# Tuning a minibinder against a RusA family endonuclease

Target, a RusA family crossover junction endodeoxyribonuclease: MKWEDQNRVEWFIRSQLRGVRIKKPVIMVYTWYEPNRKRDLDNISSYGRKVIQDALVHCGVIHNDGWKQILGFYDRFYVDRKEPRIEVVILEDE

Starting binder, 83 residues: MRLKEDFELVRVEYSRFGGDSAASFVYRSPEGILLRFQYFAPGRVLPLEELRRRGEAAARAMLNDEEFFERFRRIFEEYRRRQ

Predicted starting complex, target first:
């Protein structure tokens, strides 16, 4: 199942960000590697970003996805026919 | 001055879930910016060594993009000023 599956995304977050509780504001950077150009960029990022950020809140990594916790989110889009993937970076001012 | 040369790798995690794999890499900059890089390989179970190599290459590419990284540093500076 793809990264769009909320249950699978939560599982990845619980295993990769185990014990991580970020109290300071963050910047989210998403890099979307699509297999082709068939999907509209807005459809890719709006759904995927919602799934990922909802999962981060649900797992307790961030308190909420409101103005105080997320200073911005940025998307970059590329085509990679061989290795479709998502790279997510969470930046915080420690 | 190259920011990437001073970044410290502080954490690495690898996960597999059915037919998917993922890795997490956490770097700390000298000025205290923490970069948590999450690499998701949906539909592929990759060996940890390969996930590590691909994740580190992607993280290094971001860190070497000085204009891109400097933008985020400036955002944090502006936030601190408004507090």
């Amino acid at each position: 199942m793809k990264w769009e599956d909320q249950n699978r995304v939560e599982w990845f977050i619980r295993s990769q960000l185990r014990g991580v509780r970020i109290k300071k504001p963050v910047i989210m950077v998403y890099t979307w590697y699509e297999p082709n150009r068939k999907r509209d960029l807005d459809n890719i990022s709006s759904y995927g970003r919602k799934v990922i950020q909802d999962a981060l809140v649900h797992c307790g990594v961030i308190h909420n996805d409101g103005w105080k916790q997320i200073l911005g989110f940025y998307d970059r889009f590329y085509v990679d026919r061989k290795e479709p993937r998502i790279e997510v970076v969470i930046l915080e001012d420690e | 001055m190259r920011l990437k040369e001073d970044f410290e790798l502080v954490r690495v995690e690898y996960s597999r879930f059915g037919g998917d794999s993922a890795a997490s890499f956490v770097y700390r900059s000298p000025e205290g910016i923490l970069l948590r890089f999450q690499y998701f390989a949906p539909g592929r179970v990759l060996p940890l060594e390969e996930l590590r190599r691909r994740g580190e290459a992607a993280a290094r590419a971001m860190l070497n993009d000085e204009e891109f990284f400097e933008r985020f540093r400036r955002i944090f500076e502006e936030y601190r000023r408004r507090q």

Binder strand 3 pairs backbone to backbone with the target's last strand, from I86 onward. On one side, binder strands 1 and 2 cover the target helix carrying F12 and Q16. On the other, binder helix 2 lies across target I27, V29, L71 and L91.

Every structure and outcome here is computed, and none is measured. Each trial makes several swaps in the running best, initially the starting binder, and only improvements are carried forward.

## Strand 3 and the adjoining loop

Trial 1 is I33T/F40R. I33 only grazes target L91 and E92, while F40 rests against target F12 and V88 and shares a backbone hydrogen bond with I86. The variant is predicted to bind far worse. No reliable pose emerges, but burying a charge in that hydrophobic patch is a plausible cause.

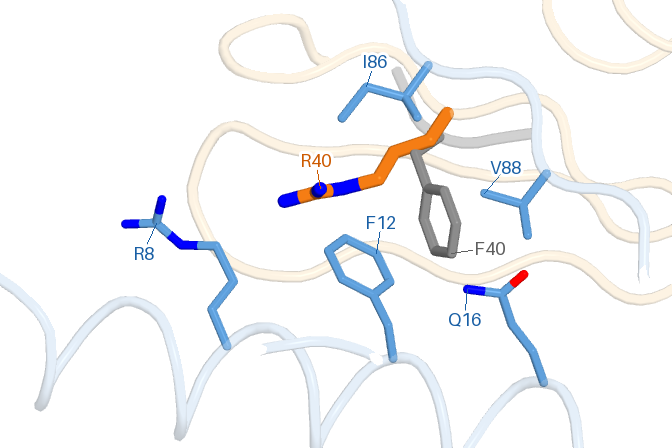
F40R near target F12, I86 and V88, with the old side chain gray, the new one orange and target residues blue. Each close-up shows one of several predicted models, with close polar atoms joined by dashes; the text follows the consensus of the predictions, so the two can differ.

In trial 2, P42L/R54L replaces a loop proline that brushes target W3, P84 and R85, and an arginine salt-bridged to target E83. The predicted effect is strongly positive, making this the running best. L42 lies loosely beside target R8, V9 and I86, L54 touches E83, and binder R44 gains target P84. Removing proline may let the loop settle, though these modest contacts hardly explain the gain and neither swap is isolated.

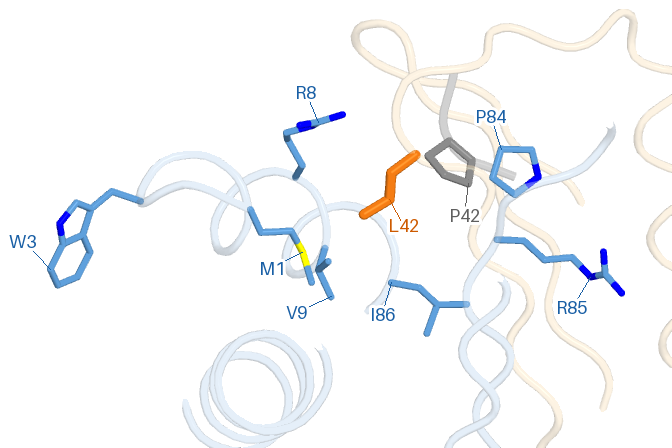
P42L among target W3, R8, V9 and I86.

Trial 3 tests L35F/L42F/R44K. L35 covers target V89 and L91, L42 has only those loose contacts, and R44 leans on target E83 and P84. This design is predicted to bind far worse. F35 moves to target L91 and D93, and K44 bridges to E83. F42 buries itself among target V9, F12, I13 and I52 and bonds to the backbone of I86, binder F40's usual partner, suggesting that the new ring pulls the strand out of alignment.

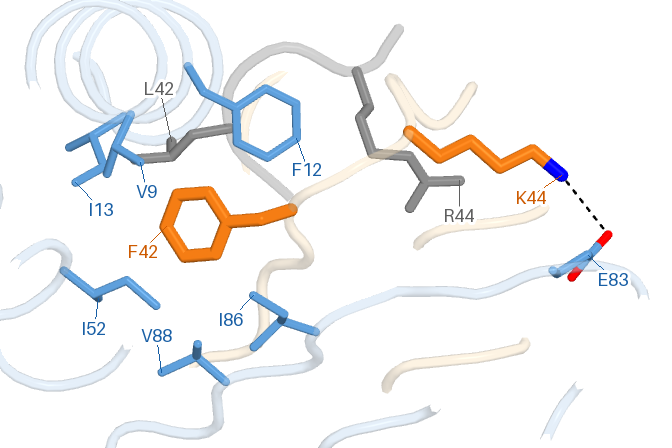
L42F/R44K near target F12, I13, E83 and I86, with the old binder overlaid on the new pose.

Trial 4, S21N/F37W/L54V, alters a faint contact with target F12, a ring lying on target E87 and V89, and the leucine against target E83. The predicted effect is strongly negative. N21 stays marginal and V54 merely grazes target E87, but W37 now meets target I13, L17 and I90, on the sheet's opposite face. Binder Q38 loses its backbone bond to target V88, so disrupted pairing is a likely cost.

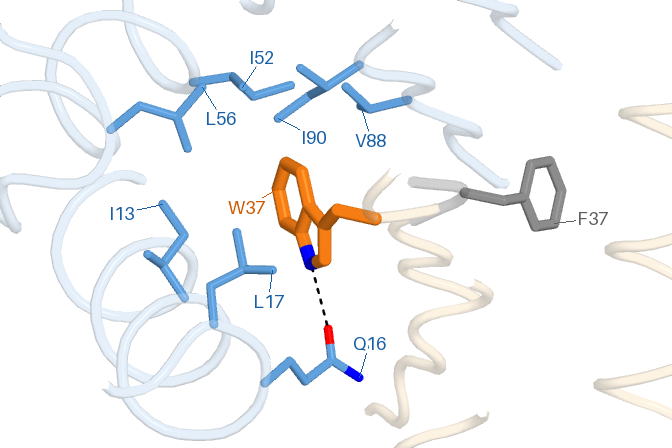
F37W with target I13, Q16, L17 and I90.

L34N/L35D/M62R makes up trial 5. L34 pairs with target E92 and touches E94, while L35 and M62 share target V89, with L35 also reaching L91. The result is predicted to bind far worse, and no dependable pose is found. Two new charges over a hydrophobic surface would probably be costly to strip of water.

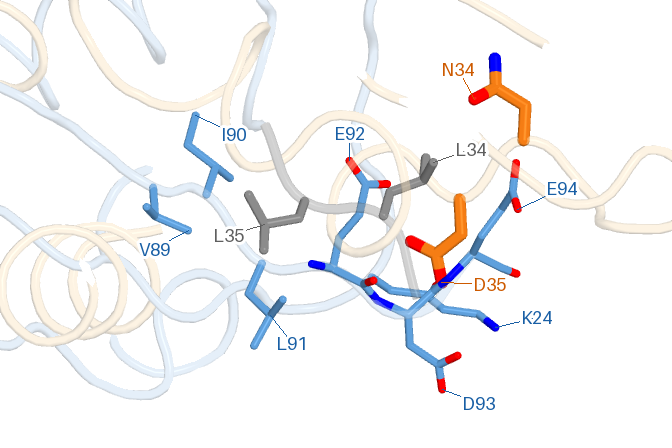
L34N/L35D beside target V89, L91 and E92, with the variant overlaid on the earlier pose.

## The flanks of the paired strands

Trial 6 is D20W/L35I/Y79R. D20 forms a salt bridge with target R8 and touches F12, L35 covers target V89 and L91, and Y79 meets target P25 and L71. The predicted effect is large and negative. In a shifted pose, W20 lies on target W11, S15 and Q16, I35 makes little contact, and R79 bridges to target D93. Losing anchors on both flanks may let the binder slide.

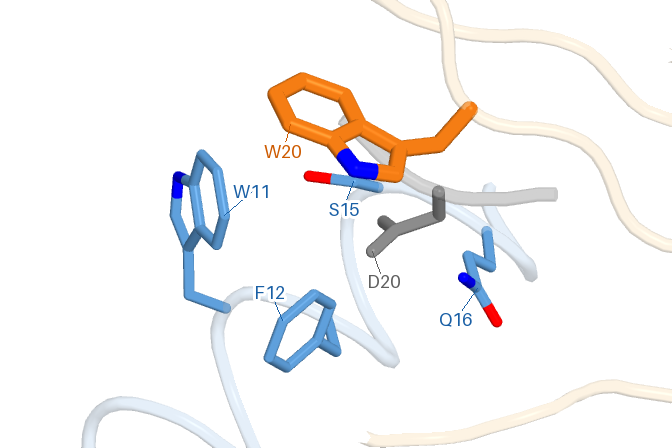
D20W near target W11, S15 and Q16, with the old binder overlaid on the new pose.

In trial 7, F37W/G43E/F68L changes the ring on target E87 and V89, a glycine close to target R8, and the ring on target V29 and R76. The variant is predicted to bind far worse. W37 keeps the same partners this time, E43 reaches target K2, and L68 scarcely meets R76. Since both F37W variants fare badly, tryptophan may be too bulky here, though the contacts don't settle it.

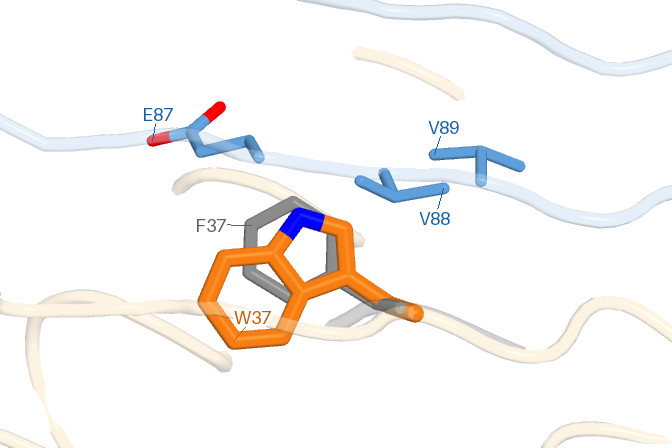
F37W over target E87, V88 and V89.

Trial 8, D20I/A23L/L35V, replaces the aspartate bridging to target R8, an alanine skimming target Q16, and the leucine on target V89 and L91. The predicted effect is sharply negative. I20 moves to target R18, L23 has no consistent partner, and V35 just brushes target E92. Like isoleucine, valine branches near the backbone and may not reproduce leucine's fit, but both trials also remove D20.

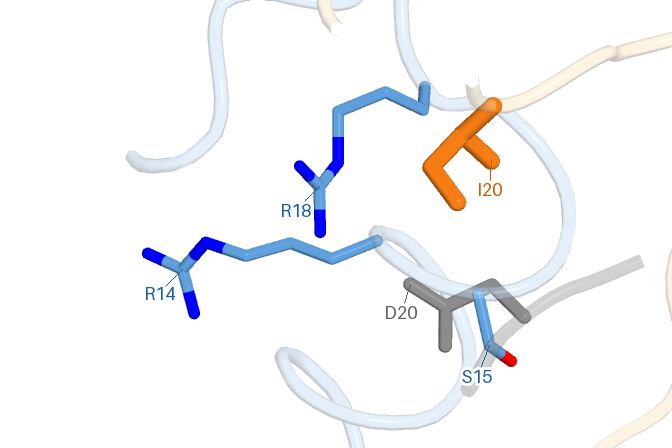
D20I near target R14, S15 and R18, with the old binder overlaid on the new pose.

Trial 9 brings A22V/L54R/E70R. A22 touches target F12 and bonds through its backbone to Q16, L54 meets target E83, and E70 has no regular partner. Predicted binding is about the same. The pose shifts, with V22 on target L17, R70 still unengaged, and R54 bridging to target E83 near the like-charged R85. Restoring arginine at no net cost cautions against crediting trial 2 to L54 alone.

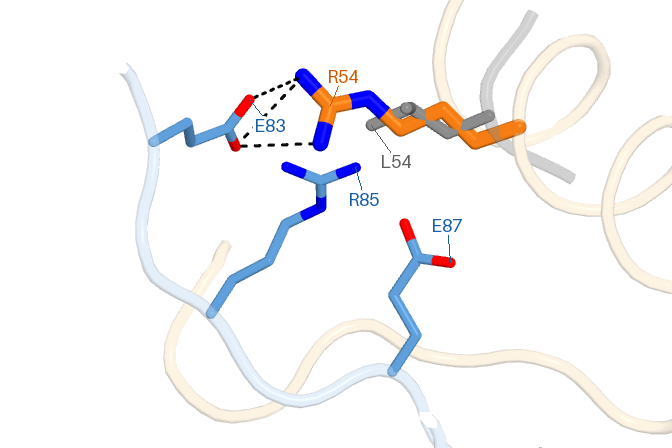
L54R near target E83, R85 and E87, with the old binder overlaid on the new pose.

Trial 10 is F17V/F40I/L42E. F17 covers target W11 and F12, F40 sits among target V9, F12, I86 and V88, and L42 is only loosely engaged. The predicted effect is roughly neutral. V17 keeps target W11, E42 reaches K2, and I40 touches W3, F12 and I86 with its backbone bond intact. Unlike arginine, isoleucine preserves the hydrophobic character that position 40 seems to need.

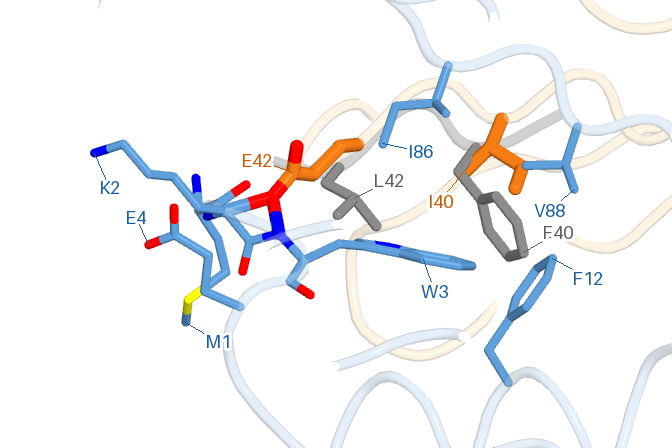
F40I/L42E with target K2, W3, F12 and I86.

## Helix 2 and the strand register

In trial 11, Y14A/L34V/F72A trims a tyrosine grazing target Q16, the leucine on target E92 and E94, and a ring on target V29 and L91. This design is predicted to bind better and becomes the running best. A14 and A72 make little contact, while V34 keeps the backbone bond to target E92. Binder F68 gains target L91 and binder Q38 regains packing against V88, so removing bulk may let neighbors settle closer.

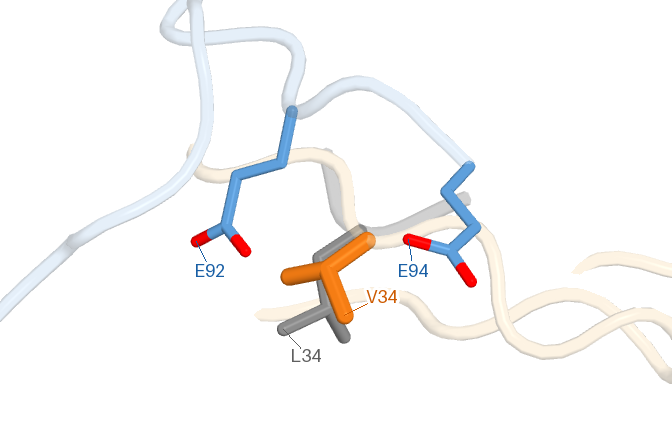
L34V beside target E92 and E94.

Trial 12 tests Q38Y/R44G/F76W. Q38 touches target L17 and pairs with V88, R44 holds target E83 and P84, and F76 fills a broad patch including target I27, L71 and L91. The predicted effect is strongly negative. G44 largely lets go, and W76 loses target L91. Y38 now pairs with target I90, and binder V34 with target E94. The register, meaning which residues face each other across the strands, has slipped by two, which probably contributes to the loss.

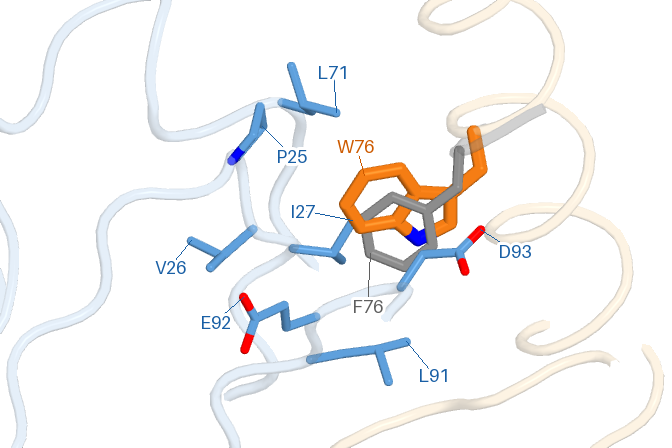
F76W among target P25, I27, L71 and L91.

S21W/L54R, trial 13, changes two residues that only skim target F12 and E83, respectively. The variant is predicted to bind far worse. The register slips again, W21 finds little to hold, and R54 sits by target E83 and R85. Because L54R was tolerated in trial 9, the bulky tryptophan is the likelier cause, although the background differs.

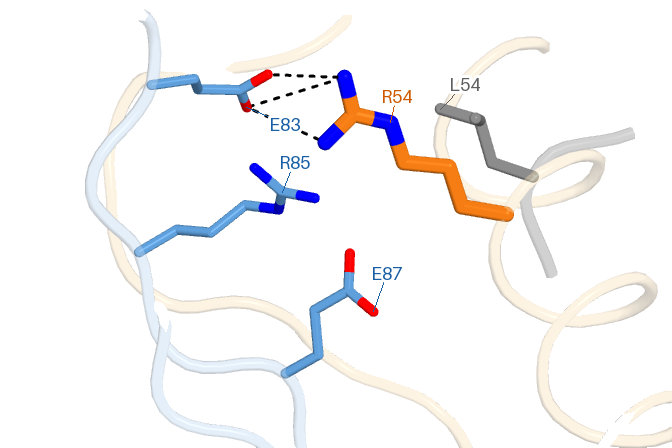
L54R beside target E83, R85 and E87, with the old binder overlaid on the new pose.

Trial 14 is L54F/F69Y/R71Y. L54 grazes target E83, F69 rests on target L91, and R71 lies against target Y74. Here the predicted effect is large and negative. Y71 keeps target Y74 and adds a hydrogen bond to the F73 backbone, but F54 and Y69 lack stable contacts and the register slips. One extra bond apparently cannot offset that rearrangement.

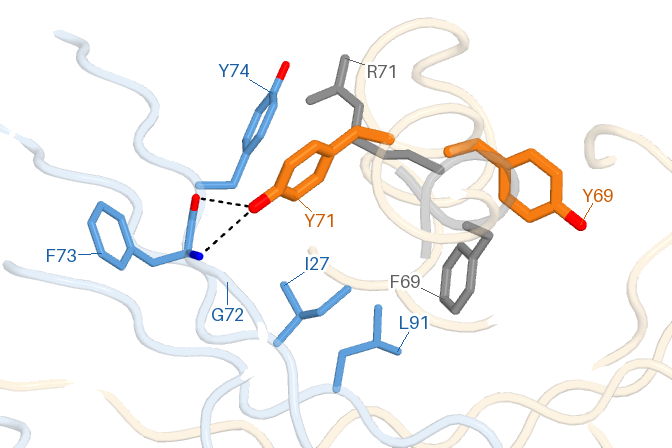
F69Y/R71Y near target F73, Y74 and L91.

In trial 15, R16F/A41I/I75V replaces light contacts with target F12 and with P84 and R85, plus an isoleucine spanning target I27, L71 and Y74. The design is predicted to bind worse. F16 remains peripheral, I41 reaches target Q16, R85 and E87, and the shorter V75 loses Y74. Thinner packing and another register slip may both contribute.

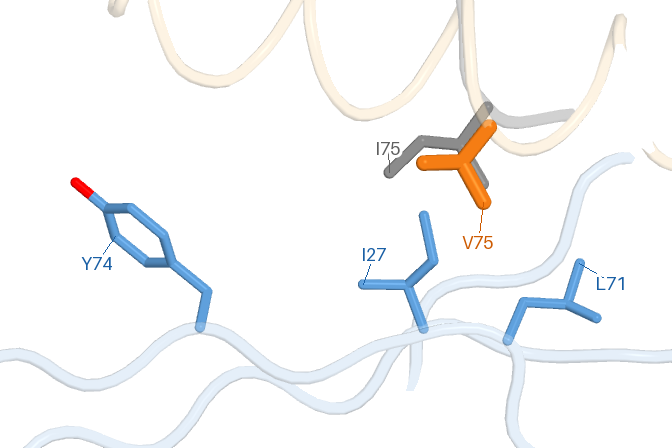
I75V against target I27, L71 and Y74.

## The face against the target helix

Trial 16 brings R11E/S15L/F68Q. R11 brushes target Q16, binder S15 hydrogen-bonds to it, and F68 covers target I27, V29, V89 and L91. Predicted binding hardly changes. E11 disengages and Q68 retains only target V29, while L15 spreads over target W11, F12 and Q16. Packing gained on one flank may balance that lost on the other.

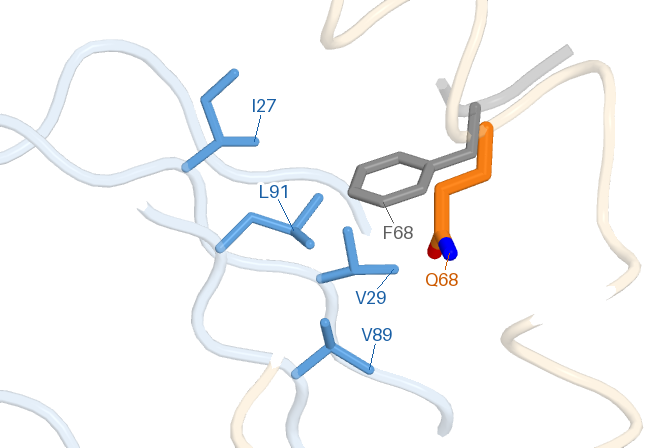
F68Q with target I27, V29, V89 and L91.

Trial 17 is R16M/A22E/Q38S. R16 skims target F12, A22 meets target F12 and Q16, and Q38 lies against target L17 and V88. The predicted effect is negative. M16 has no lasting contact, E22 moves to target L17 and V20, and S38 pairs with target I90 in the slipped register. Glutamate may suit alanine's snug site poorly, and serine may be too short to replace glutamine's packing.

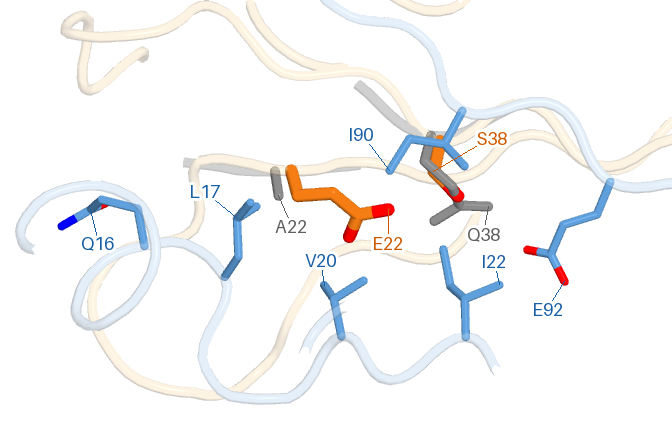
A22E/Q38S near target L17, V20 and I90, with the old binder overlaid on the new pose.

Trial 18, E13G/Q38L, removes a side chain resting on target Q16 and replaces the glutamine on target L17 and V88. The variant is predicted to bind about as well as the running best. G13 makes little contact, but L38 keeps both partners and the backbone bond. Alongside the tyrosine and serine variants, this suggests that size matters more than polarity at position 38.

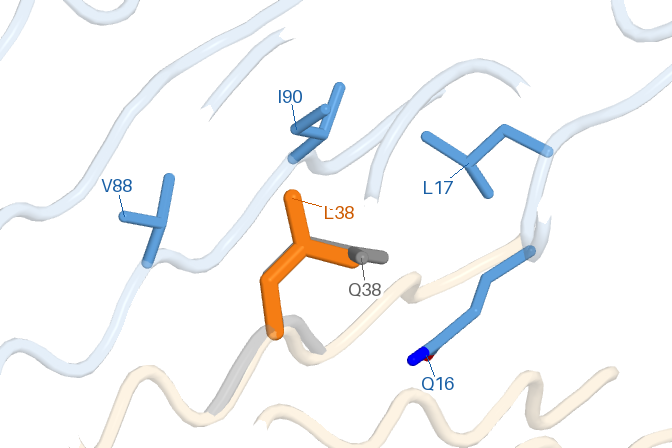
Q38L among target Q16, L17, V88 and I90.

## The whole interface

The best design overall comes from trial 11. It carries Y14A/L34V/P42L/R54L/F72A and is predicted to bind far better than the start, with a confidently modelled interface.

Its sequence: MRLKEDFELVRVEASRFGGDSAASFVYRSPEGIVLRFQYFALGRVLPLEELRRLGEAAARAMLNDEEFFERARRIFEEYRRRQ

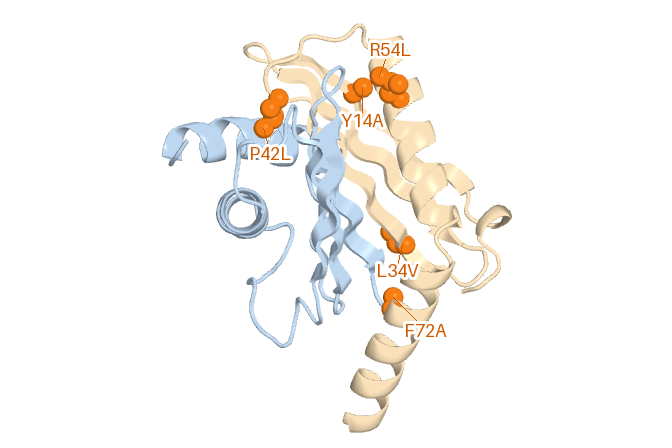
The final complex, with the target pale blue, the binder pale orange and side chains that differ from the start as orange spheres.

The predictions favor a binder whose positions 34, 36, 38 and 40 pair with target E92, I90, V88 and I86. They favor leucine at 35 over target V89 and L91, phenylalanine at 37, a medium-sized glutamine or leucine at 38, and a hydrophobic residue at 40. On the flanks, the best design keeps binder D20 against target R8, a small residue at 22, and binder I75, F76 and Y79 over the hydrophobic patch around target I27 and L71. Binder positions 13, 17, 42 and 54 appear more flexible, and 72 needs no ring.

Because the swaps come in groups, individual preferences remain inferences. Still, the predictions argue against charges at 35 or 40, tryptophan at 37, hydrophobic replacements for D20, and bulky additions at lightly engaged positions such as 21, 41 and 42, where new contacts can come with a slipped strand register.